The target was a Rap1a immunity protein domain-containing protein from Alphaproteobacteria: MILAGGMIVSSTGAAQALTADDVLNNMTTDQRYSYIAGVVGGLAYSRYLREQPDQAGMSCIYDWYHDAETDSWPQIATWFARHPDRQVEPLLYVLIKRECGE

The starting binder was a nanobody, numbered sequentially along its chain: EVQLVESGGGLVQAGGSLRLSCAASGFTVGSWKVGWYRQAPGKQRVVVASIRSFGVTYYPDSVKGRFTISRDNAKNTVYLQMNSLKPEDTAVYYCAKLGYEIFGREYHWGQGTQVTVSS

Modelled complex:
Amino acid sequence: MILAGGMIVSSTGAAQALTADDVLNNMTTDQRYSYIAGVVGGLAYSRYLREQPDQAGMSCIYDWYHDAETDSWPQIATWFARHPDRQVEPLLYVLIKRECGE
Amino acid sequence: EVQLVESGGGLVQAGGSLRLSCAASGFTVGSWKVGWYRQAPGKQRVVVASIRSFGVTYYPDSVKGRFTISRDNAKNTVYLQMNSLKPEDTAVYYCAKLGYEIFGREYHWGQGTQVTVSS
Repeated sequence: MILAGGMIVSSTGAAQALTADDVLNNMTTDQRYSYIAGVVGGLAYSRYLREQPDQAGMSCIYDWYHDAETDSWPQIATWFARHPDRQVEPLLYVLIKRECGE
Repeated sequence: EVQLVESGGGLVQAGGSLRLSCAASGFTVGSWKVGWYRQAPGKQRVVVASIRSFGVTYYPDSVKGRFTISRDNAKNTVYLQMNSLKPEDTAVYYCAKLGYEIFGREYHWGQGTQVTVSS
């Protein structure tokens, strides 16, 4: 069994984009946290690259995900549960757009 | 350069009210998370209110219903309305710009304003 292209668990064949169901049902808590943190971090930095030198959009995304005051995981889990076959990245983008604009 | 200047502190009787102001420069209060913190002698600085760039507010249970954070984007100023004050609200109150910058998590603090609530 061979994992390619960023899959967390080894599999036969080419790596596939992870879905909301993969996150909700096929990951440990630590895997879930690390994977989502990486996607959120990439989206936050990409926002900074588009808006630089303005850092406010990047900061909003990091604050939303990391601040205990926001408690973002229940929001993510509820949203993912409604769209189990969709890719993680567009689903997270929708939440980020709602919380931090474009 | 980021600057925050607090004002409006003072001495007030228990049950009274105060309104704190935080005049900001070097950033736009409407685009960043801004918070009010307080520090009693010998204690850690703790949050009492925050407002995110899209307007969502946060309050810990100890002040919820009594304190209200707001902002005036035209004046680049953040306010803390404190009602029903109690002696345990006595502290130095700080305004802060909060968030993540390219070099890490950063806090920018004002100099603070003293609030004293007498019995």

All structures and outcomes here were computed, with none measured in an assay.

The first design carried Tyr58Arg in CDR2, replacing a ring that lay against target Glu69. It was likely a poorer binder than the starting sequence, which remained the baseline. The complex could not be modelled reliably, so no contacts explained why a positive charge failed to help beside a glutamate.

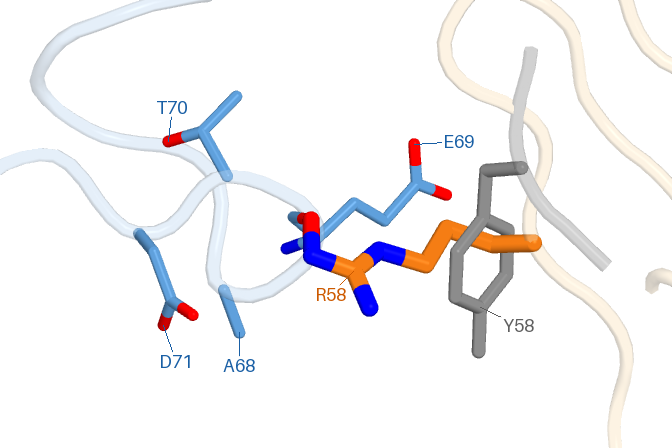
Tyr58Arg is shown near target Glu69 and Thr70, with the old side chain gray, the new one orange and target residues blue. Dashes in these pictures mark polar contacts in a single prediction; the text counts only contacts that most of the models share.

Glu101Asn changed a CDR3 residue that rested on target Gln55. Carrying it, the binder was predicted to attach far more firmly, and this design became the baseline. The asparagine only grazed target Gln55 and Met58, while binder Ile102 traded contact with target Tyr45 for Met58. The benefit may have come from removing a negative charge facing an acidic surface.

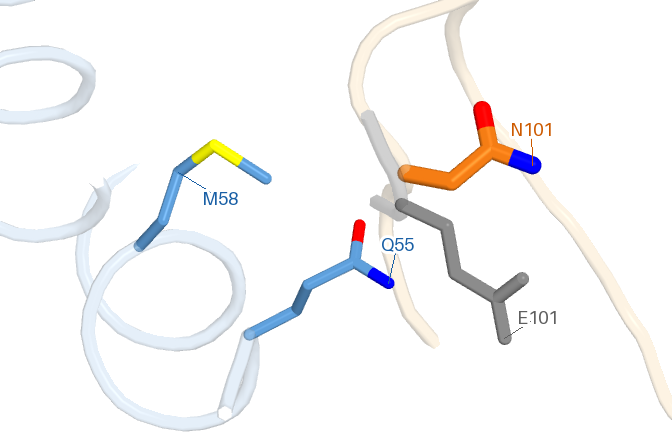
Glu101Asn is shown with target Gln55 and Met58.

Arg52Asn replaced a CDR2 arginine that formed a salt bridge with target Glu99. The modelled variant was seemingly a far weaker binder than the baseline. It had no dependable placement, but a short, neutral amide presumably could not replace the ion pair.

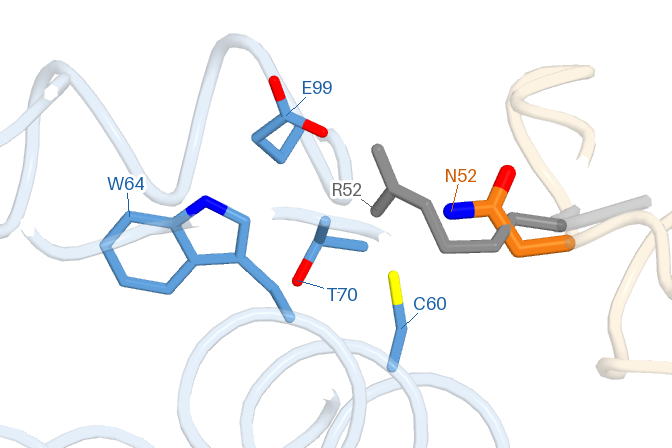
Arg52Asn is shown with target Trp64, Thr70 and Glu99.

In CDR3, Arg105Asn altered a residue that paired with target Asp63 and Asp67. The edit produced much weaker predicted binding. The asparagine made no lasting contact, and binder Tyr100 and Ile102 lost some packing, suggesting that the charge had helped seat the loop.

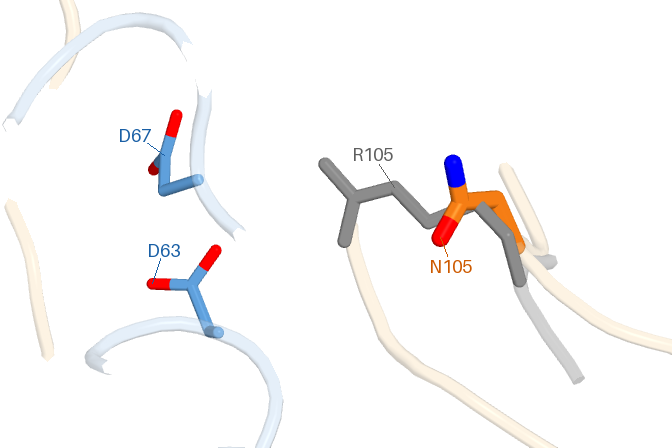
Arg105Asn is shown with target Asp63 and Asp67.

Trp32Tyr exchanged the CDR1 ring that covered target Gln55, Ala56 and Ser59. The variant was predicted to bind about as well as the baseline and was not retained. Tyrosine kept the latter two contacts and hydrogen-bonded to the backbone of target Ala56, perhaps compensating for its smaller surface.

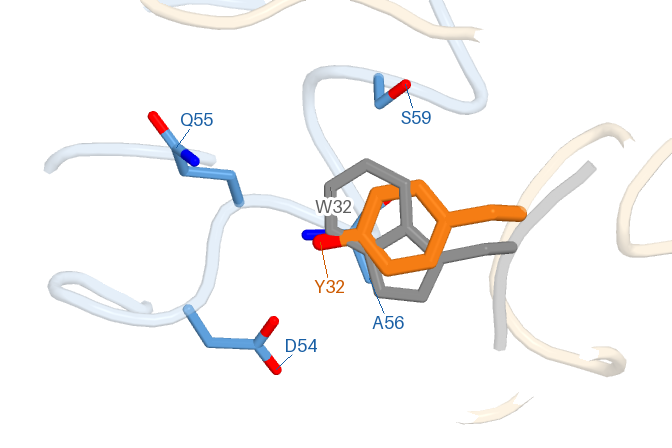
Trp32Tyr is shown with target Gln55, Ala56 and Ser59.

Phe54Ser removed a CDR2 ring lying against target Glu99, Cys100 and Gly101. The result was likely a better binder and became the baseline. Serine hydrogen-bonded to target Glu99, binder Ser50 bonded to target Glu69, and binder Arg52 took over the salt bridge to target Asp67 from binder Arg105. A small hydrogen-bond donor apparently suited the neighbouring carboxylate better than a hydrophobic ring.

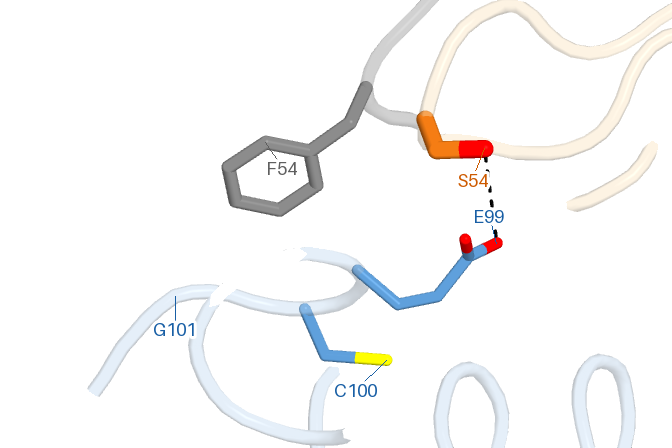
Phe54Ser is shown with target Glu99, Cys100 and Gly101.

Tyr58Asp replaced the ring resting on target Glu69. With this edit, the binder was expected to hold less firmly than the baseline. Aspartate still touched that glutamate, but brought like charges together, which probably added repulsion to the loss of aromatic surface.

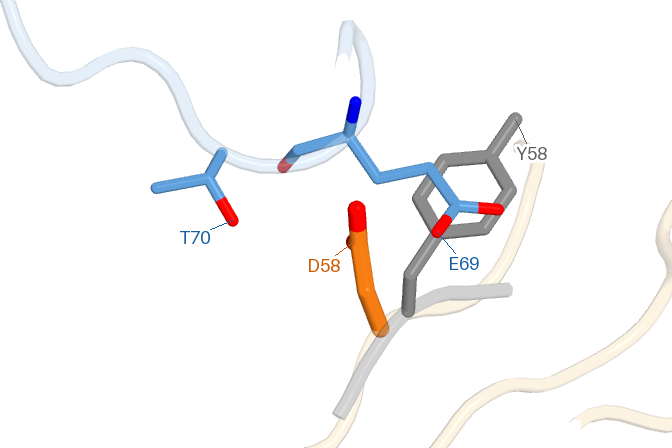
Tyr58Asp is shown with target Glu69 and Thr70.

Arg52Tyr/Tyr100Pro/Ile102Met spanned CDR2 and CDR3. The arginine had engaged target Asp63, Asp67, Thr70 and Glu99; the tyrosine, target Ser59, Tyr62 and Asp63; and the isoleucine, target Tyr48, Gln55 and Met58. In the model, this variant seemed a much weaker binder. No reliable complex emerged, and no edit could be singled out. Losing the arginine's charge was one plausible cost, and proline might have disturbed the backbone hydrogen bond to target Ser59.

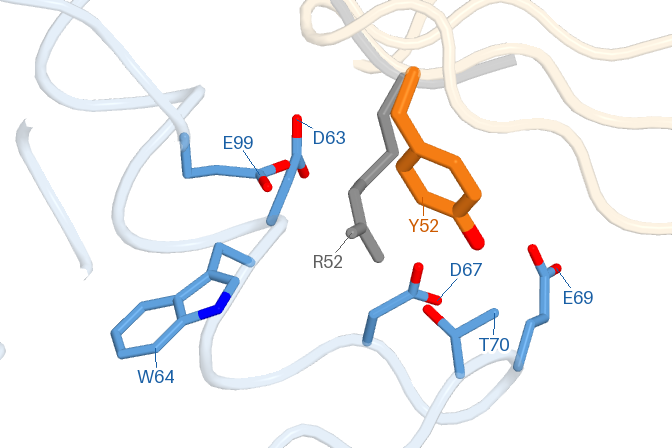
Arg52Tyr is overlaid on the earlier design's pose, near target Asp63, Asp67, Thr70 and Glu99.

Gly30Ser/Val34Thr/Tyr107Ile altered two CDR1 residues and one in CDR3, none in steady contact with the target. Together they produced tighter predicted binding, and all three entered the baseline. The new residues also made no lasting contact, although binder Arg52 gained packing against target Trp64. An indirect effect on loop shape was possible, but the contacts did not reveal which edit mattered.

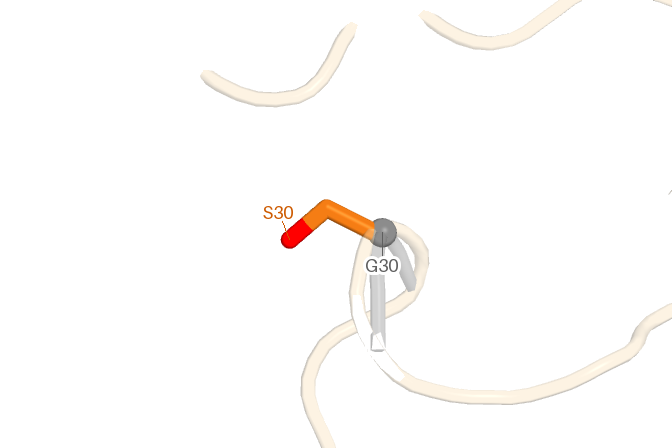
Gly30Ser is shown with no target residue near enough to draw.

Lys33Asn changed a CDR1 lysine that lay against target Asp63 and formed salt bridges with Asp67 and Glu69. The variant was computed to bind far worse than the new baseline. Asparagine hydrogen-bonded to target Asp63, apparently a poor exchange for charge pairing within this acidic cluster.

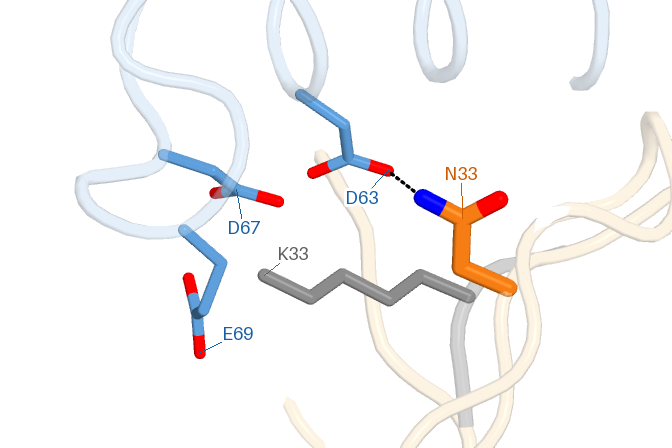
Lys33Asn is shown with target Asp63, Asp67 and Glu69.

The next design carried Ser50Arg/Arg52Pro/Tyr100His. The serine had bonded to target Glu69, the arginine had bridged target Asp67 and Glu99, and the tyrosine had lain along the target helix from Ser59 to His66. This was likely a far poorer binder. The new arginine paired with target Glu69 and the histidine bonded to target Asp63, but proline made no steady contact. Losing binder Arg52 may have outweighed these gains, though the edits were not separated.

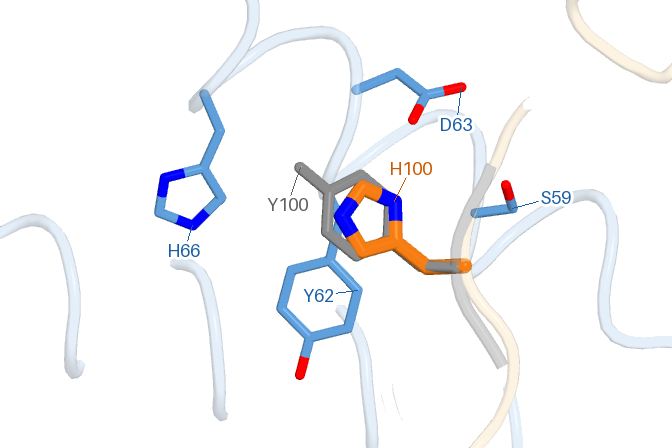
Tyr100His is shown with target Ser59, Tyr62, Asp63 and His66.

Ser54Thr added a methyl group to the residue that hydrogen-bonded to target Glu99. Carrying it, the binder was predicted to attach less firmly. Threonine lost that bond and merely brushed target Cys60 and Glu99, while binder Arg52 lost its bridge to target Asp67. The branched side chain probably could not present its hydroxyl at the same angle.

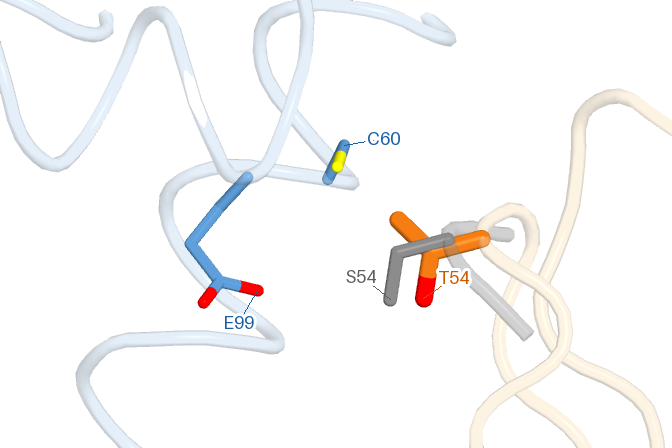
Ser54Thr is shown with target Cys60 and Glu99.

Tyr58Asp was then made in the current baseline, where the ring still met target Glu69. The modelled variant again appeared a weaker binder. Aspartate kept that contact, but binder Arg52 and Tyr100 lost some packing. Since both charges had fared worse at this position, the neutral ring itself seemed to be what suited it.

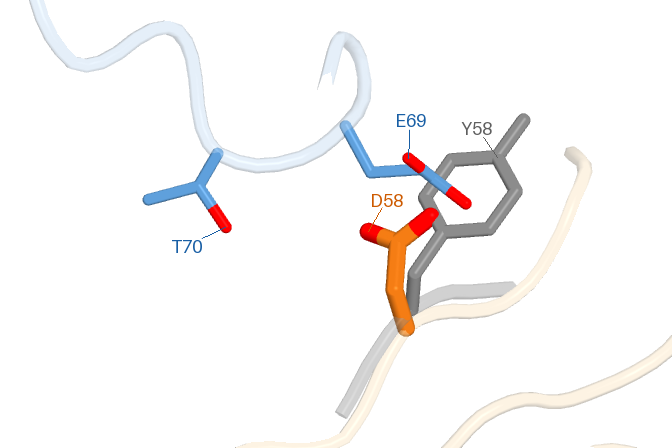
Tyr58Asp is shown beside target Glu69 and Thr70.

Ser50Phe/Arg52Gln/Tyr100Leu removed the hydroxyl bonded to target Glu69, the charge paired with target Asp67 and Glu99, and the ring against target Tyr62 and His66. The combination gave far weaker predicted binding. Without a trustworthy complex the cause stayed uncertain, although the outcome matched those of the other designs lacking binder Arg52.

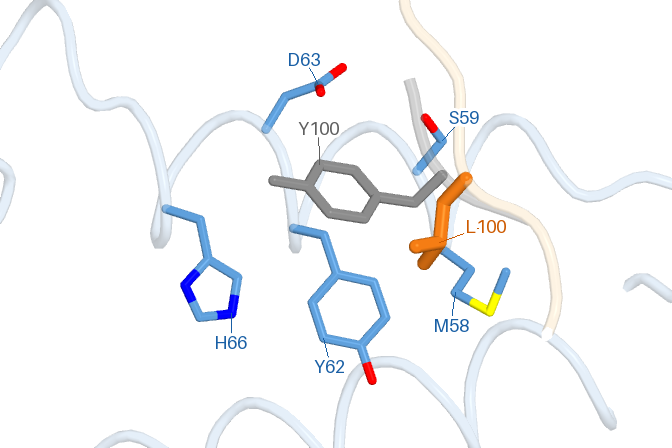
Tyr100Leu is overlaid on the earlier design's pose, near target Ser59, Tyr62, Asp63 and His66.

Gly99His added a side chain where CDR3 passed lightly over target Ser59 and Asp63. The variant was expected to bind much worse. Histidine hydrogen-bonded to target Gln55, but binder Ile102 lost both its backbone bond to that residue and its packing on target Tyr48. The added bulk probably displaced the loop.

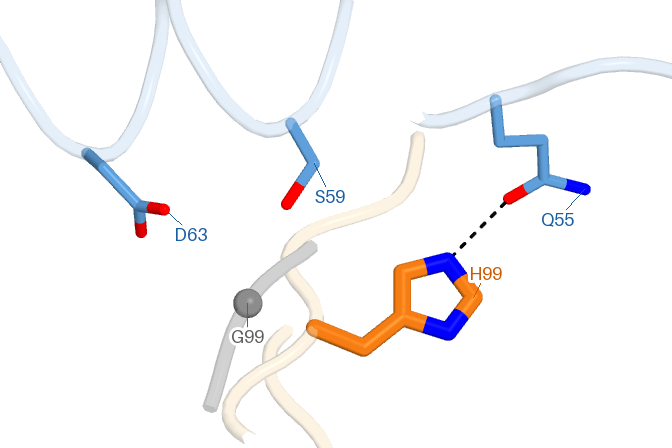
Gly99His is shown with target Gln55, Ser59 and Asp63.

Tyr100Trp enlarged the CDR3 ring lying on target Ser59, Tyr62, Asp63 and His66. The design was likely on par with the baseline, which stayed unchanged. Tryptophan preserved the backbone bond to target Ser59 and most of the packing, and hydrogen-bonded to target Asp63. This helix face apparently accepted either aromatic residue.

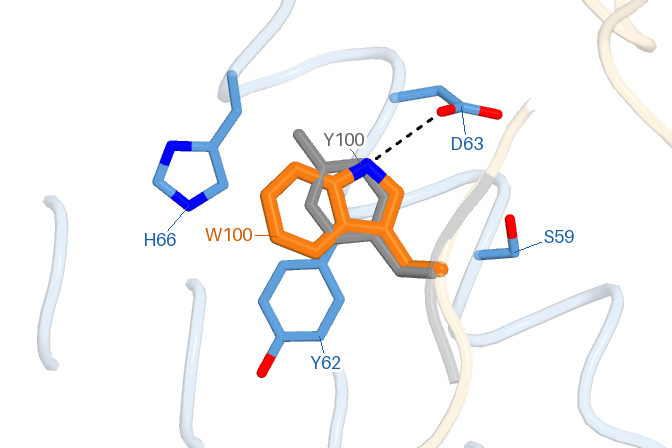
Tyr100Trp is shown with target Ser59, Tyr62, Asp63 and His66.

Leu98Trp changed a CDR3 residue that only skimmed target Ser59 and Asp63. With tryptophan there, the binder was predicted to hold less firmly. The contacts were essentially unchanged and offered no explanation, though the larger ring might have strained the loop.

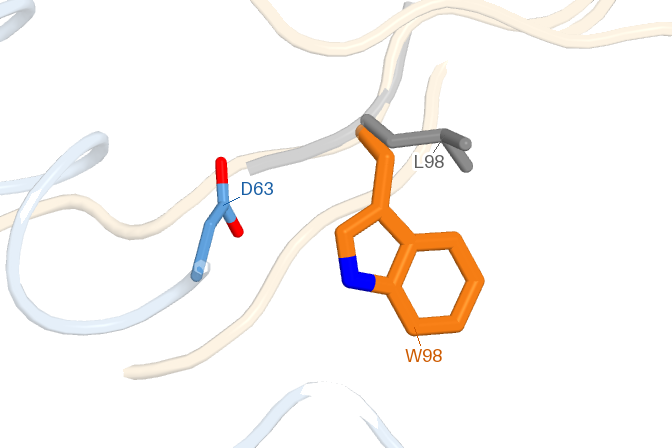
Leu98Trp is shown with target Asp63.

Lys33Leu/Leu98Ile/Ile102Glu replaced the lysine paired with target Asp67 and Glu69, the leucine near target Ser59 and Asp63, and the isoleucine against target Tyr48 and Met58. Modelled with the target, the variant seemed a far weaker binder. Binder Leu33 made no salt bridges, and Ile98 remained peripheral. Binder Glu102 hydrogen-bonded to target Tyr48 but lost the contacts with target Met58 and Gln55. The shift toward negative charge probably hurt, although no edit was isolated.

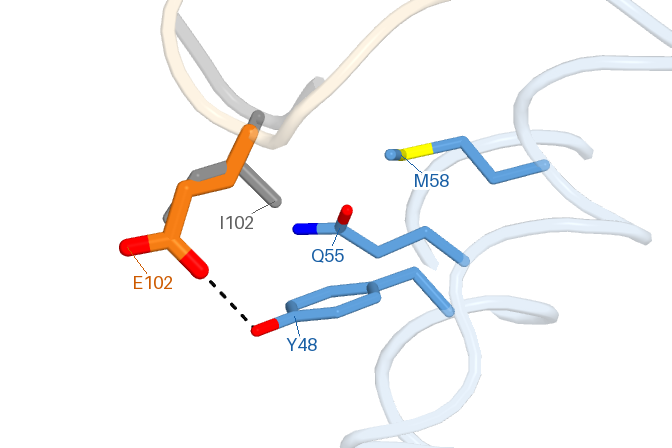
Ile102Glu is shown with target Tyr48, Gln55 and Met58.

The best design overall carried Gly30Ser/Val34Thr/Phe54Ser/Glu101Asn/Tyr107Ile. Its interface was modelled with confidence, and it was predicted to bind far better than the starting nanobody.

Its sequence was: EVQLVESGGGLVQAGGSLRLSCAASGFTVSSWKTGWYRQAPGKQRVVVASIRSSGVTYYPDSVKGRFTISRDNAKNTVYLQMNSLKPEDTAVYYCAKLGYNIFGREIHWGQGTQVTVSS

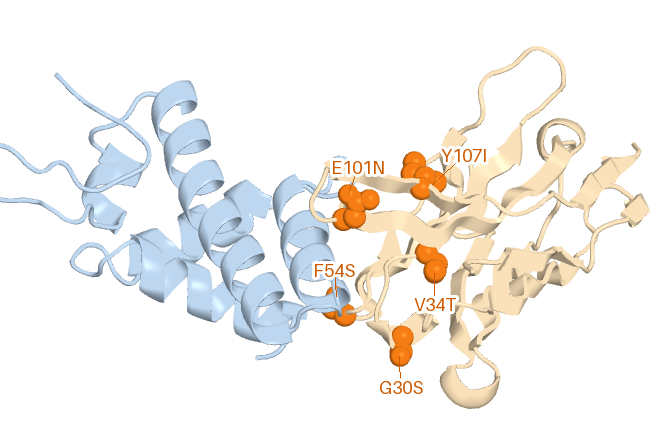
The final complex is shown with the target pale blue, the binder pale orange and side chains that differ from the start as orange spheres.

Against this acidic target surface, the predictions favored positive charge at particular binder positions: Lys33 facing target Asp67 and Glu69, and Arg52 reaching target Asp67 and Glu99. Binder Arg105 also mattered when tested, although it was not among the final design's main contacts. Small hydroxyl-bearing residues completed the polar network, with binder Ser50 bonded to target Glu69 and binder Ser54, preferred over both phenylalanine and threonine, bonded to target Glu99.

Along the target's helices, the favored designs had aromatic residues at binder positions 32 and 100, where tyrosine and tryptophan served about equally, and kept the hydrophobic Ile102 against target Tyr48 and Met58. Elsewhere in the binder, the predictions favored tyrosine at 58, asparagine over glutamate at 101, and Ser30, Thr34 and Ile107 as a group. They disfavored neutralizing the basic residues, placing either charge at 58, and adding bulk at 98 or 99. A new hydrogen bond did not make up for lost salt bridges or disrupted CDR3 packing.